# Substitutions in a minibinder against a UPF0033 domain-containing protein

The target was a UPF0033 domain-containing protein from unclassified Candidatus Rokubacteria.

Target sequence: MAVLFRKKGEGWFLLNVCGCSPPAQFFAKSVLTRMRDGNILEVVSDNPCCAESIVGMCEARGDEILEQDRRQGMYRFKIRKLDLQRAA

Starting minibinder: QLNIKSFSSFVQLIIEIFIQILQLFIDVDDDDDDDLEIILEAFESDDGKPYVKFTTNKGTYTFKLNGESDIEKMLEYVRKNYKEFKKEFNN

Predicted complex (target, then binder):
Amino acid sequence: MAVLFRKKGEGWFLLNVCGCSPPAQFFAKSVLTRMRDGNILEVVSDNPCCAESIVGMCEARGDEILEQDRRQGMYRFKIRKLDLQRAA
Amino acid sequence: QLNIKSFSSFVQLIIEIFIQILQLFIDVDDDDDDDLEIILEAFESDDGKPYVKFTTNKGTYTFKLNGESDIEKMLEYVRKNYKEFKKEFNN
């Protein structure tokens, strides 16, 4: 099981979660909670269960999924952190 | 109350470790270094004991986790050394 977290640029982060159980949503939630509003998180996983888990997590938190794709067994989400205090 | 023997408890432990490391790096999010990355790897050894490997741009550190005291030692090591990693990387 491996979790990679990296800054790709200003306000832009990558989270790659391989072989994890439970799904990537738990790591992504931790990162999104600590990001500034408007920042971007890319989540990449090889776990086929992650698609529903990431969508559900974003709906529960109020974050926006900007992109979602699936290529060669990899699942990718581009997520924009929204201001949770204003959404609450 | 960390029971590392169950898979669910092991995953919860890894999530907690990730959160602690993440807070150190994001809370000091100084943009003078764009190569900053964190790799956290969790393994089960041949004897069923959990390992956590923590990798930064400056090195790789491996912790064998066999109870709550080992987890506390790992967290203390990360807290003490994150500024040193940052300094060496930035200089």

All structures and outcomes below came from computational prediction, and none was confirmed by experiment.

## D30K+L40I

Binder D30 lay in the first helix and L40 in the first strand. Their contacts were unknown, because the model could not place the starting design reliably on the target.

The mutant ranked higher and became the parent sequence. I40 formed a backbone hydrogen bond with target V3, while K30 only grazed target R36. Isoleucine favors strands and may have supported pairing with the target's strand, although neither substitution was tested alone.

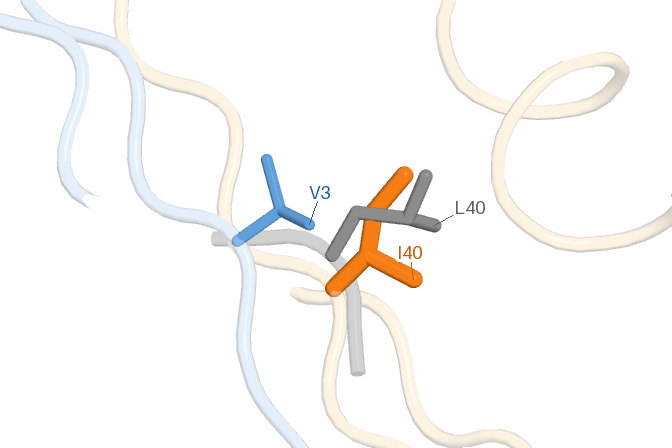
L40I beside target V3, with the old side chain gray, the new one orange and target residues blue. Only one of the repeated predictions is pictured each time, with dashes for its possible hydrogen bonds; the discussion ignores those that don't recur across predictions.

## F18I+D32S

Binder F18, in the helix, rested against target V3, F5, F27 and V31. D32, in the following loop, had no lasting contact.

This pair was predicted to be helpful and was carried forward. The binder shifted: I18 touched target M1, V3 and F27, and the S32 backbone hydrogen-bonded to target K7. Binder I19 gained target F27 and S30, while L22 exchanged target S30 for L15. A smaller residue at 18 may have let the helix settle differently, but the loop change could also have contributed.

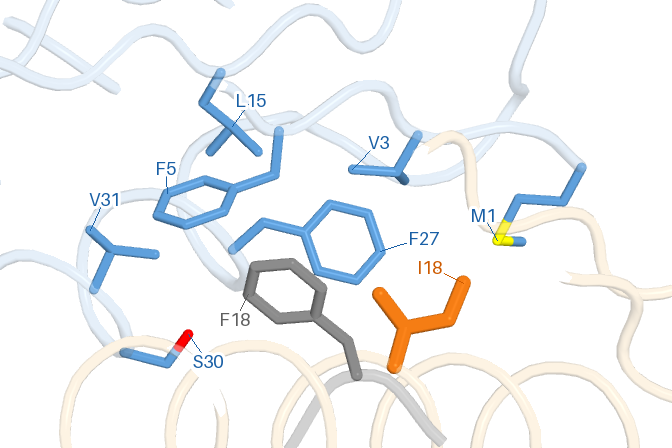
F18I among target M1, V3, F5, L15, F27, S30 and V31.

## L22R+D27Y

On the binder helix, L22 sat among target F5, L15, F27 and V31, and D27 formed a salt bridge with target R34.

By the model, the mutant was far less likely to bind, and it was discarded. No reliable binding arrangement emerged. Putting a charge into a hydrophobic patch was probably costly, and the salt bridge partner was removed as well.

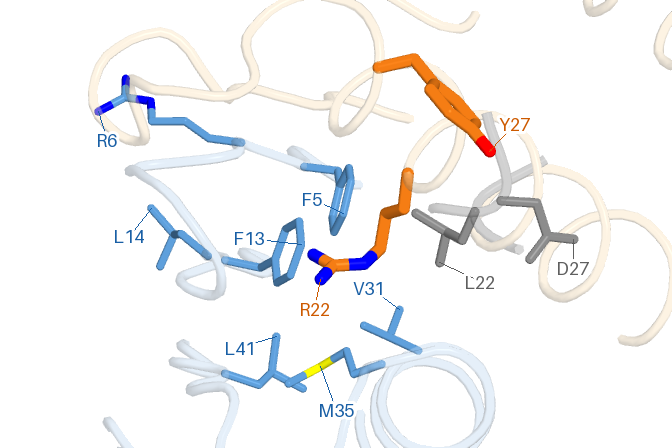
L22R+D27Y overlaid on the parent's pose, with target residues including F5, F13, V31 and M35.

## I19H+A42F

Binder I19, in the helix, leaned on target F27 and S30. A42, in the strand, shared a backbone hydrogen bond with target M1.

The mutant ranked far lower and was dropped. H19 merely brushed target R34, whereas F42 kept the backbone bond and added side-chain contact with M1. Binder L22 also lost target L15. The more polar histidine may have loosened the helix's hydrophobic face, though the bulk of F42 could share the blame.

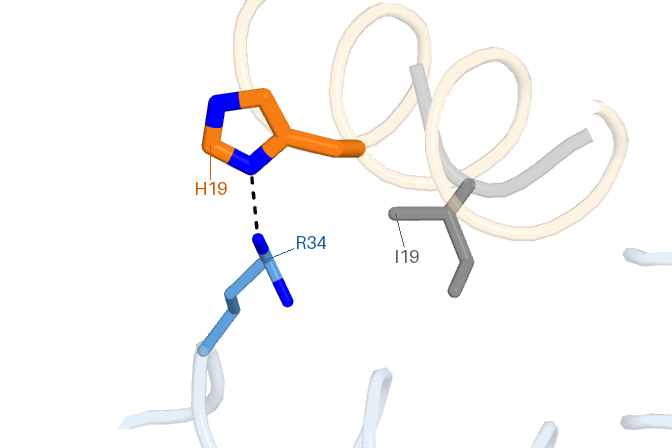
I19H near target R34, with the old binder overlaid on the new pose.

## I38Y+A42L

Both positions lay in the binder strand. I38 met target F5 through its side chain and a backbone hydrogen bond, and A42 paired with target M1.

These substitutions were expected to hurt greatly and were not kept. Y38 and L42 preserved those interactions, but binder I14 and I18 lost target M1, and Q23 lost its hydrogen bond to the target S30 backbone. Larger side chains on the strand may have crowded the neighboring helix.

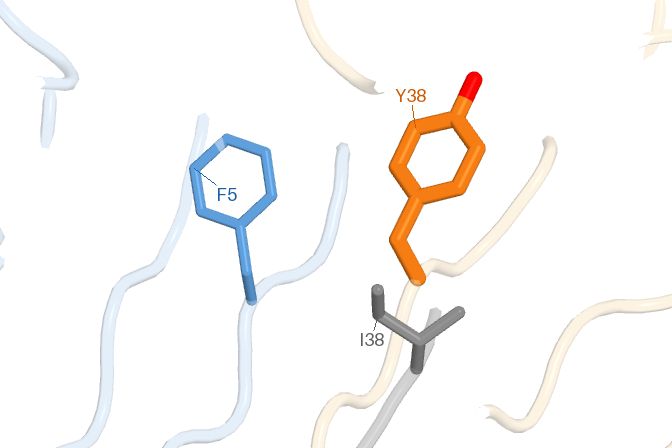
I38Y beside target F5.

## K30E

Binder K30, at the end of the helix, made only glancing contact with target R34 and R36.

The charge reversal was predicted to be harmless but brought no gain, so the parent sequence stayed. E30 found no stable partner despite the nearby arginines, suggesting that charge mattered little at this peripheral position.

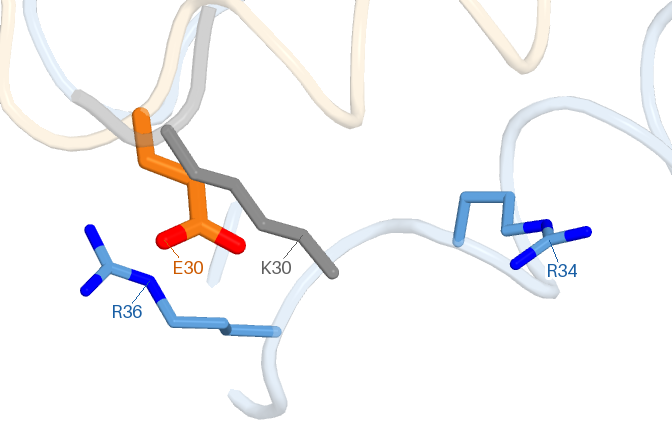
K30E near target R34 and R36.

## I18Y+F89P

Binder I18 touched target M1, V3 and F27 from the helix. F89, in a loop near the C-terminus, had no persistent target contact.

The mutant was predicted to bind more weakly and was set aside. Y18 retained those neighbors and hydrogen-bonded to the M1 backbone, but binder Q23 lost its bond to target S30. P89 stayed off the interface. Together with F18I, this suggested that an aromatic ring fitted less well at 18, although proline could have disturbed the binder's own fold.

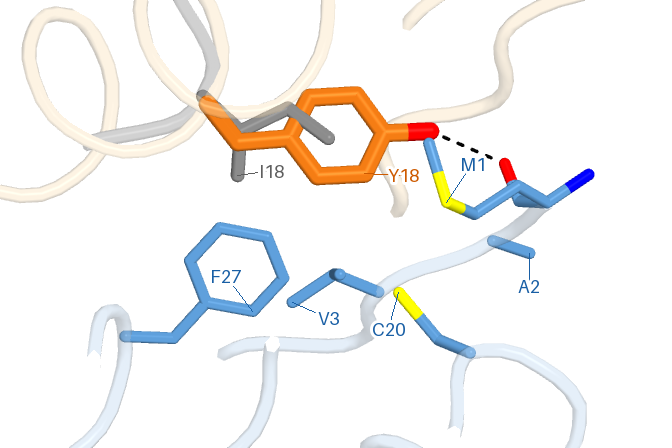
I18Y among target M1, A2, V3, C20 and F27.

## D29F

Binder D29, late in the helix, formed a salt bridge with target K7.

This mutant ranked far higher and became the new parent sequence. The salt bridge gave way to a hydrogen bond from the F29 backbone to K7. Binder F25 gained contact with target F5, K30 bonded to the target R34 backbone, and the D34 backbone bonded to target K7. The ring itself showed no clear packing against the target, so it may have acted indirectly, by positioning the helix end and loop.

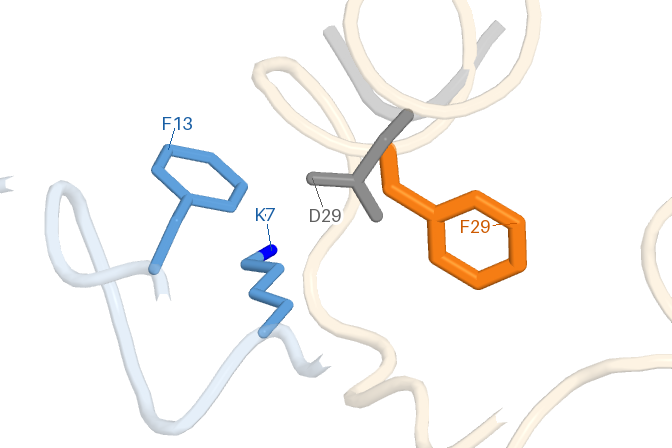
D29F near target K7 and F13.

## I38M+I39V

In the binder strand, I38 lay against target F5 and paired with its backbone. I39 lightly touched target V3 and L4.

The pair was predicted to be harmful and was rejected. M38 kept the backbone bond but lost side-chain contact with F5, while V39 remained marginal. Binder F29 lost its bond to target K7, although D35 gained a salt bridge there. As with I38Y, the result was consistent with a preference for compact, branched isoleucine, though neither mutant isolated that position.

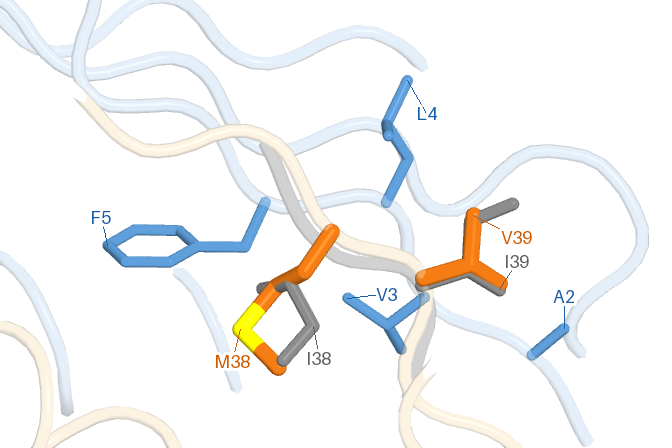
I38M+I39V along target A2, V3, L4 and F5.

## E37Y

Binder E37, in the strand, lay alongside target R6 and formed a salt bridge with it.

The mutant was predicted to bind much more weakly, leaving the parent sequence unchanged. Y37 contacted target L4 and R6 but could not supply a negative charge. Binder Q23, F25 and D34 also lost interactions. The added nonpolar contact apparently could not replace the salt bridge.

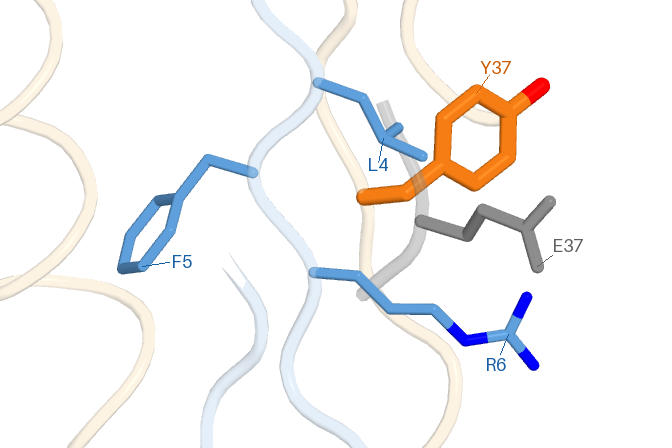
E37Y beside target L4, F5 and R6.

## L22E

Binder L22 projected from the helix into the patch formed by target F5, L15, F27 and V31.

This substitution was expected to hurt severely and was not adopted. E22 retained only V31, and neighboring binder Q23 lost target S30. Burying a carboxylate means stripping away its water, with little compensation among nonpolar residues. That cost probably explained the result, and the same reasoning fitted the earlier arginine.

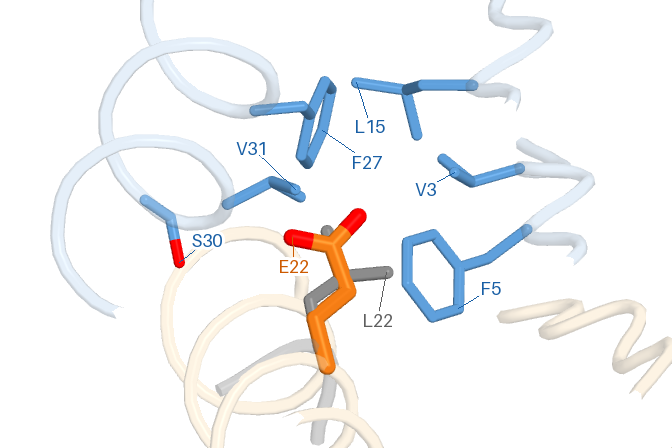
L22E among target V3, F5, L15, F27, S30 and V31.

## I15Q+Q23E

In the binder helix, I15 touched target P22 and F27. Q23 contacted target S30 and R34 and hydrogen-bonded to the S30 backbone.

The mutant ranked about level with the parent sequence, which was retained. Q15 touched target M1 and F27, and E23 traded the hydrogen bond for a salt bridge with R34. Binder I4 and F7 lost target F26. Either both positions tolerated the changes, or a gain offset a loss.

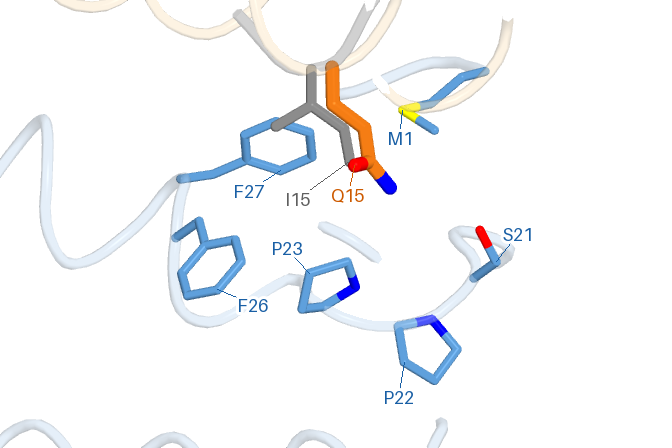
I15Q near target M1, S21, P22, P23, F26 and F27.

## L36Y+E37R

In the binder strand, L36 rested on target F5 and paired with the backbone of target K7. E37 held the salt bridge to target R6.

The model judged this mutant much less likely to bind, and it was discarded. Y36 kept its interactions and added side-chain contact with K7. R37 touched target L4 and R6, placing like charges together. Loss of the salt bridge, shared with E37Y, was a likely cause, though Y36 may have contributed.

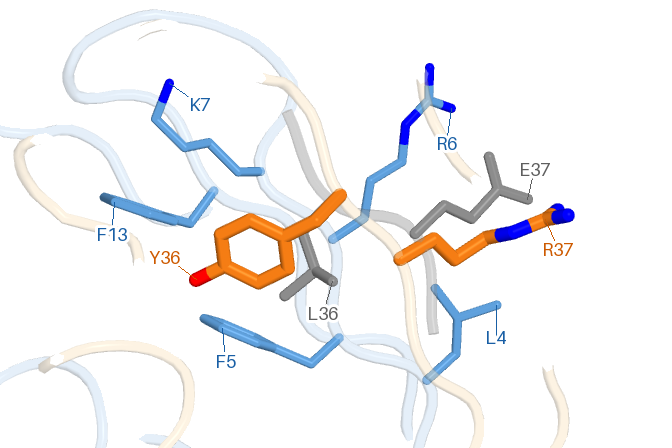
L36Y+E37R beside target L4, F5, R6, K7 and F13.

## Q23F+L36E

Binder Q23, in the helix, touched target R34 and hydrogen-bonded to target S30. L36, in the strand, met target F5 and K7.

The combination was predicted to be very harmful and was dropped. F23 stayed against S30 and R34 without the hydrogen bond, while E36 kept backbone pairing with K7 but lost F5. Since Q23E had given up the same bond in a neutral mutant, the charge near F5 seemed the stronger suspect.

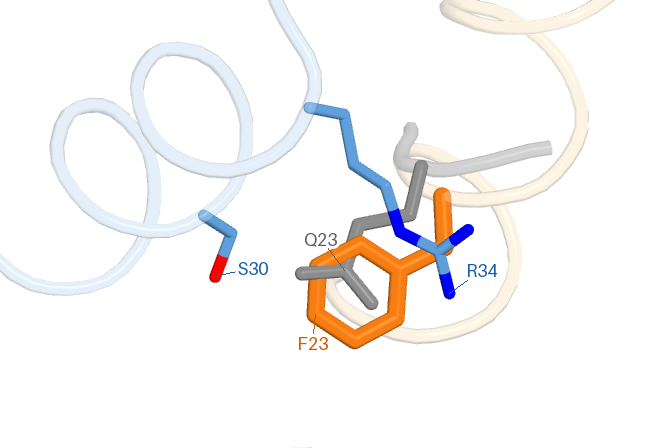
Q23F beside target S30 and R34.

## N3D

Binder N3, in the N-terminal loop, only skimmed target F26.

The substitution was predicted to be harmless, with no advantage, and was not kept. D3 remained equally marginal, which probably explained the tolerance. Binder I40 lost side-chain contact with target V3 at no evident cost.

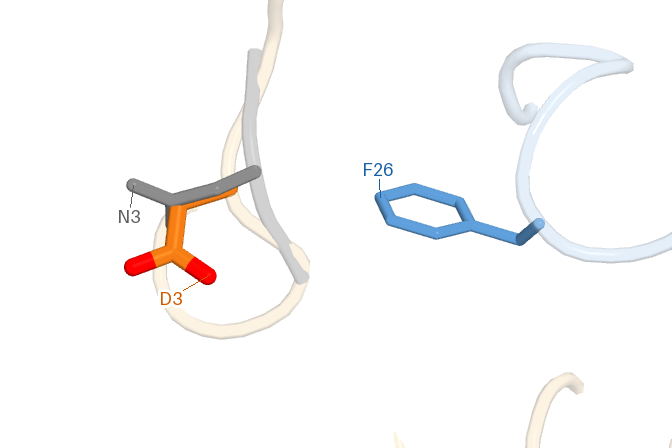
N3D near target F26.

## I26Y+D27W

Binder I26 nestled among target F5, F13, V31, R34 and M35. Its helix neighbor D27 formed a salt bridge with R34.

The mutant ranked lower and was not carried forward. Y26 lost V31 but hydrogen-bonded to the R34 backbone, and W27 made no lasting contact. Binder F25 lost target F5. Either a poorer fit at 26 or the missing salt bridge could have been responsible.

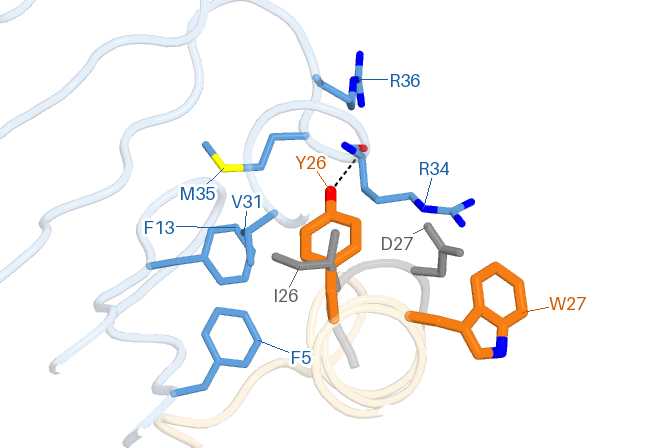
I26Y+D27W among target F5, F13, V31, R34, M35 and R36.

## The final design and the target's preferences

The best design was the D29F mutant, carrying F18I+D29F+D30K+D32S+L40I relative to the start. It ranked far higher than the starting design, and its interface was predicted with confidence.

Final sequence: QLNIKSFSSFVQLIIEIIIQILQLFIDVFKDSDDDLEIIIEAFESDDGKPYVKFTTNKGTYTFKLNGESDIEKMLEYVRKNYKEFKKEFNN

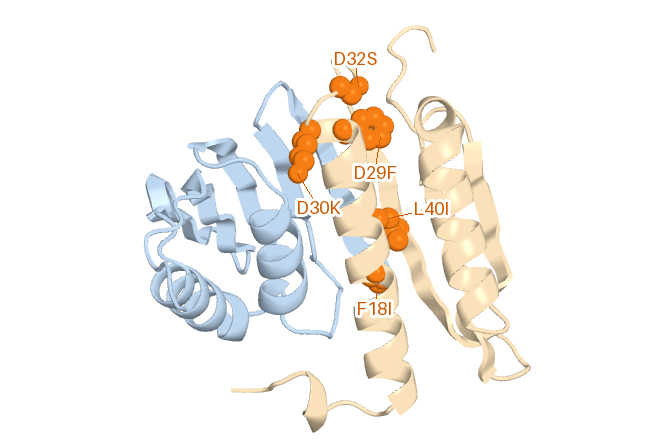
The final complex, with the target pale blue, the binder pale orange and the substituted side chains as orange spheres.

The predictions favored a binder that paired a strand with the target's N-terminal strand and laid a helix over the adjoining hydrophobic surface. Binder L36, I38, I40 and A42 made backbone bonds to target K7, F5, V3 and M1, respectively. On the helix, I18, I19, L22 and I26 covered the surface around target F5, F27 and V31.

Single substitutions gave the clearest guidance: leucine over glutamate at binder 22, an acid at 37 facing target R6, and phenylalanine over aspartate at 29. Paired substitutions suggested, less firmly, keeping aliphatic residues at 18, 19, 26, 36 and 38, a small residue at 42, and an acid at 27 facing target R34. Binder positions 3 and 30 tolerated a change of charge. The predictions argued against charges in the hydrophobic patch, removal of the acid opposite target R6, and extra bulk in the strand, even when that bulk added contacts.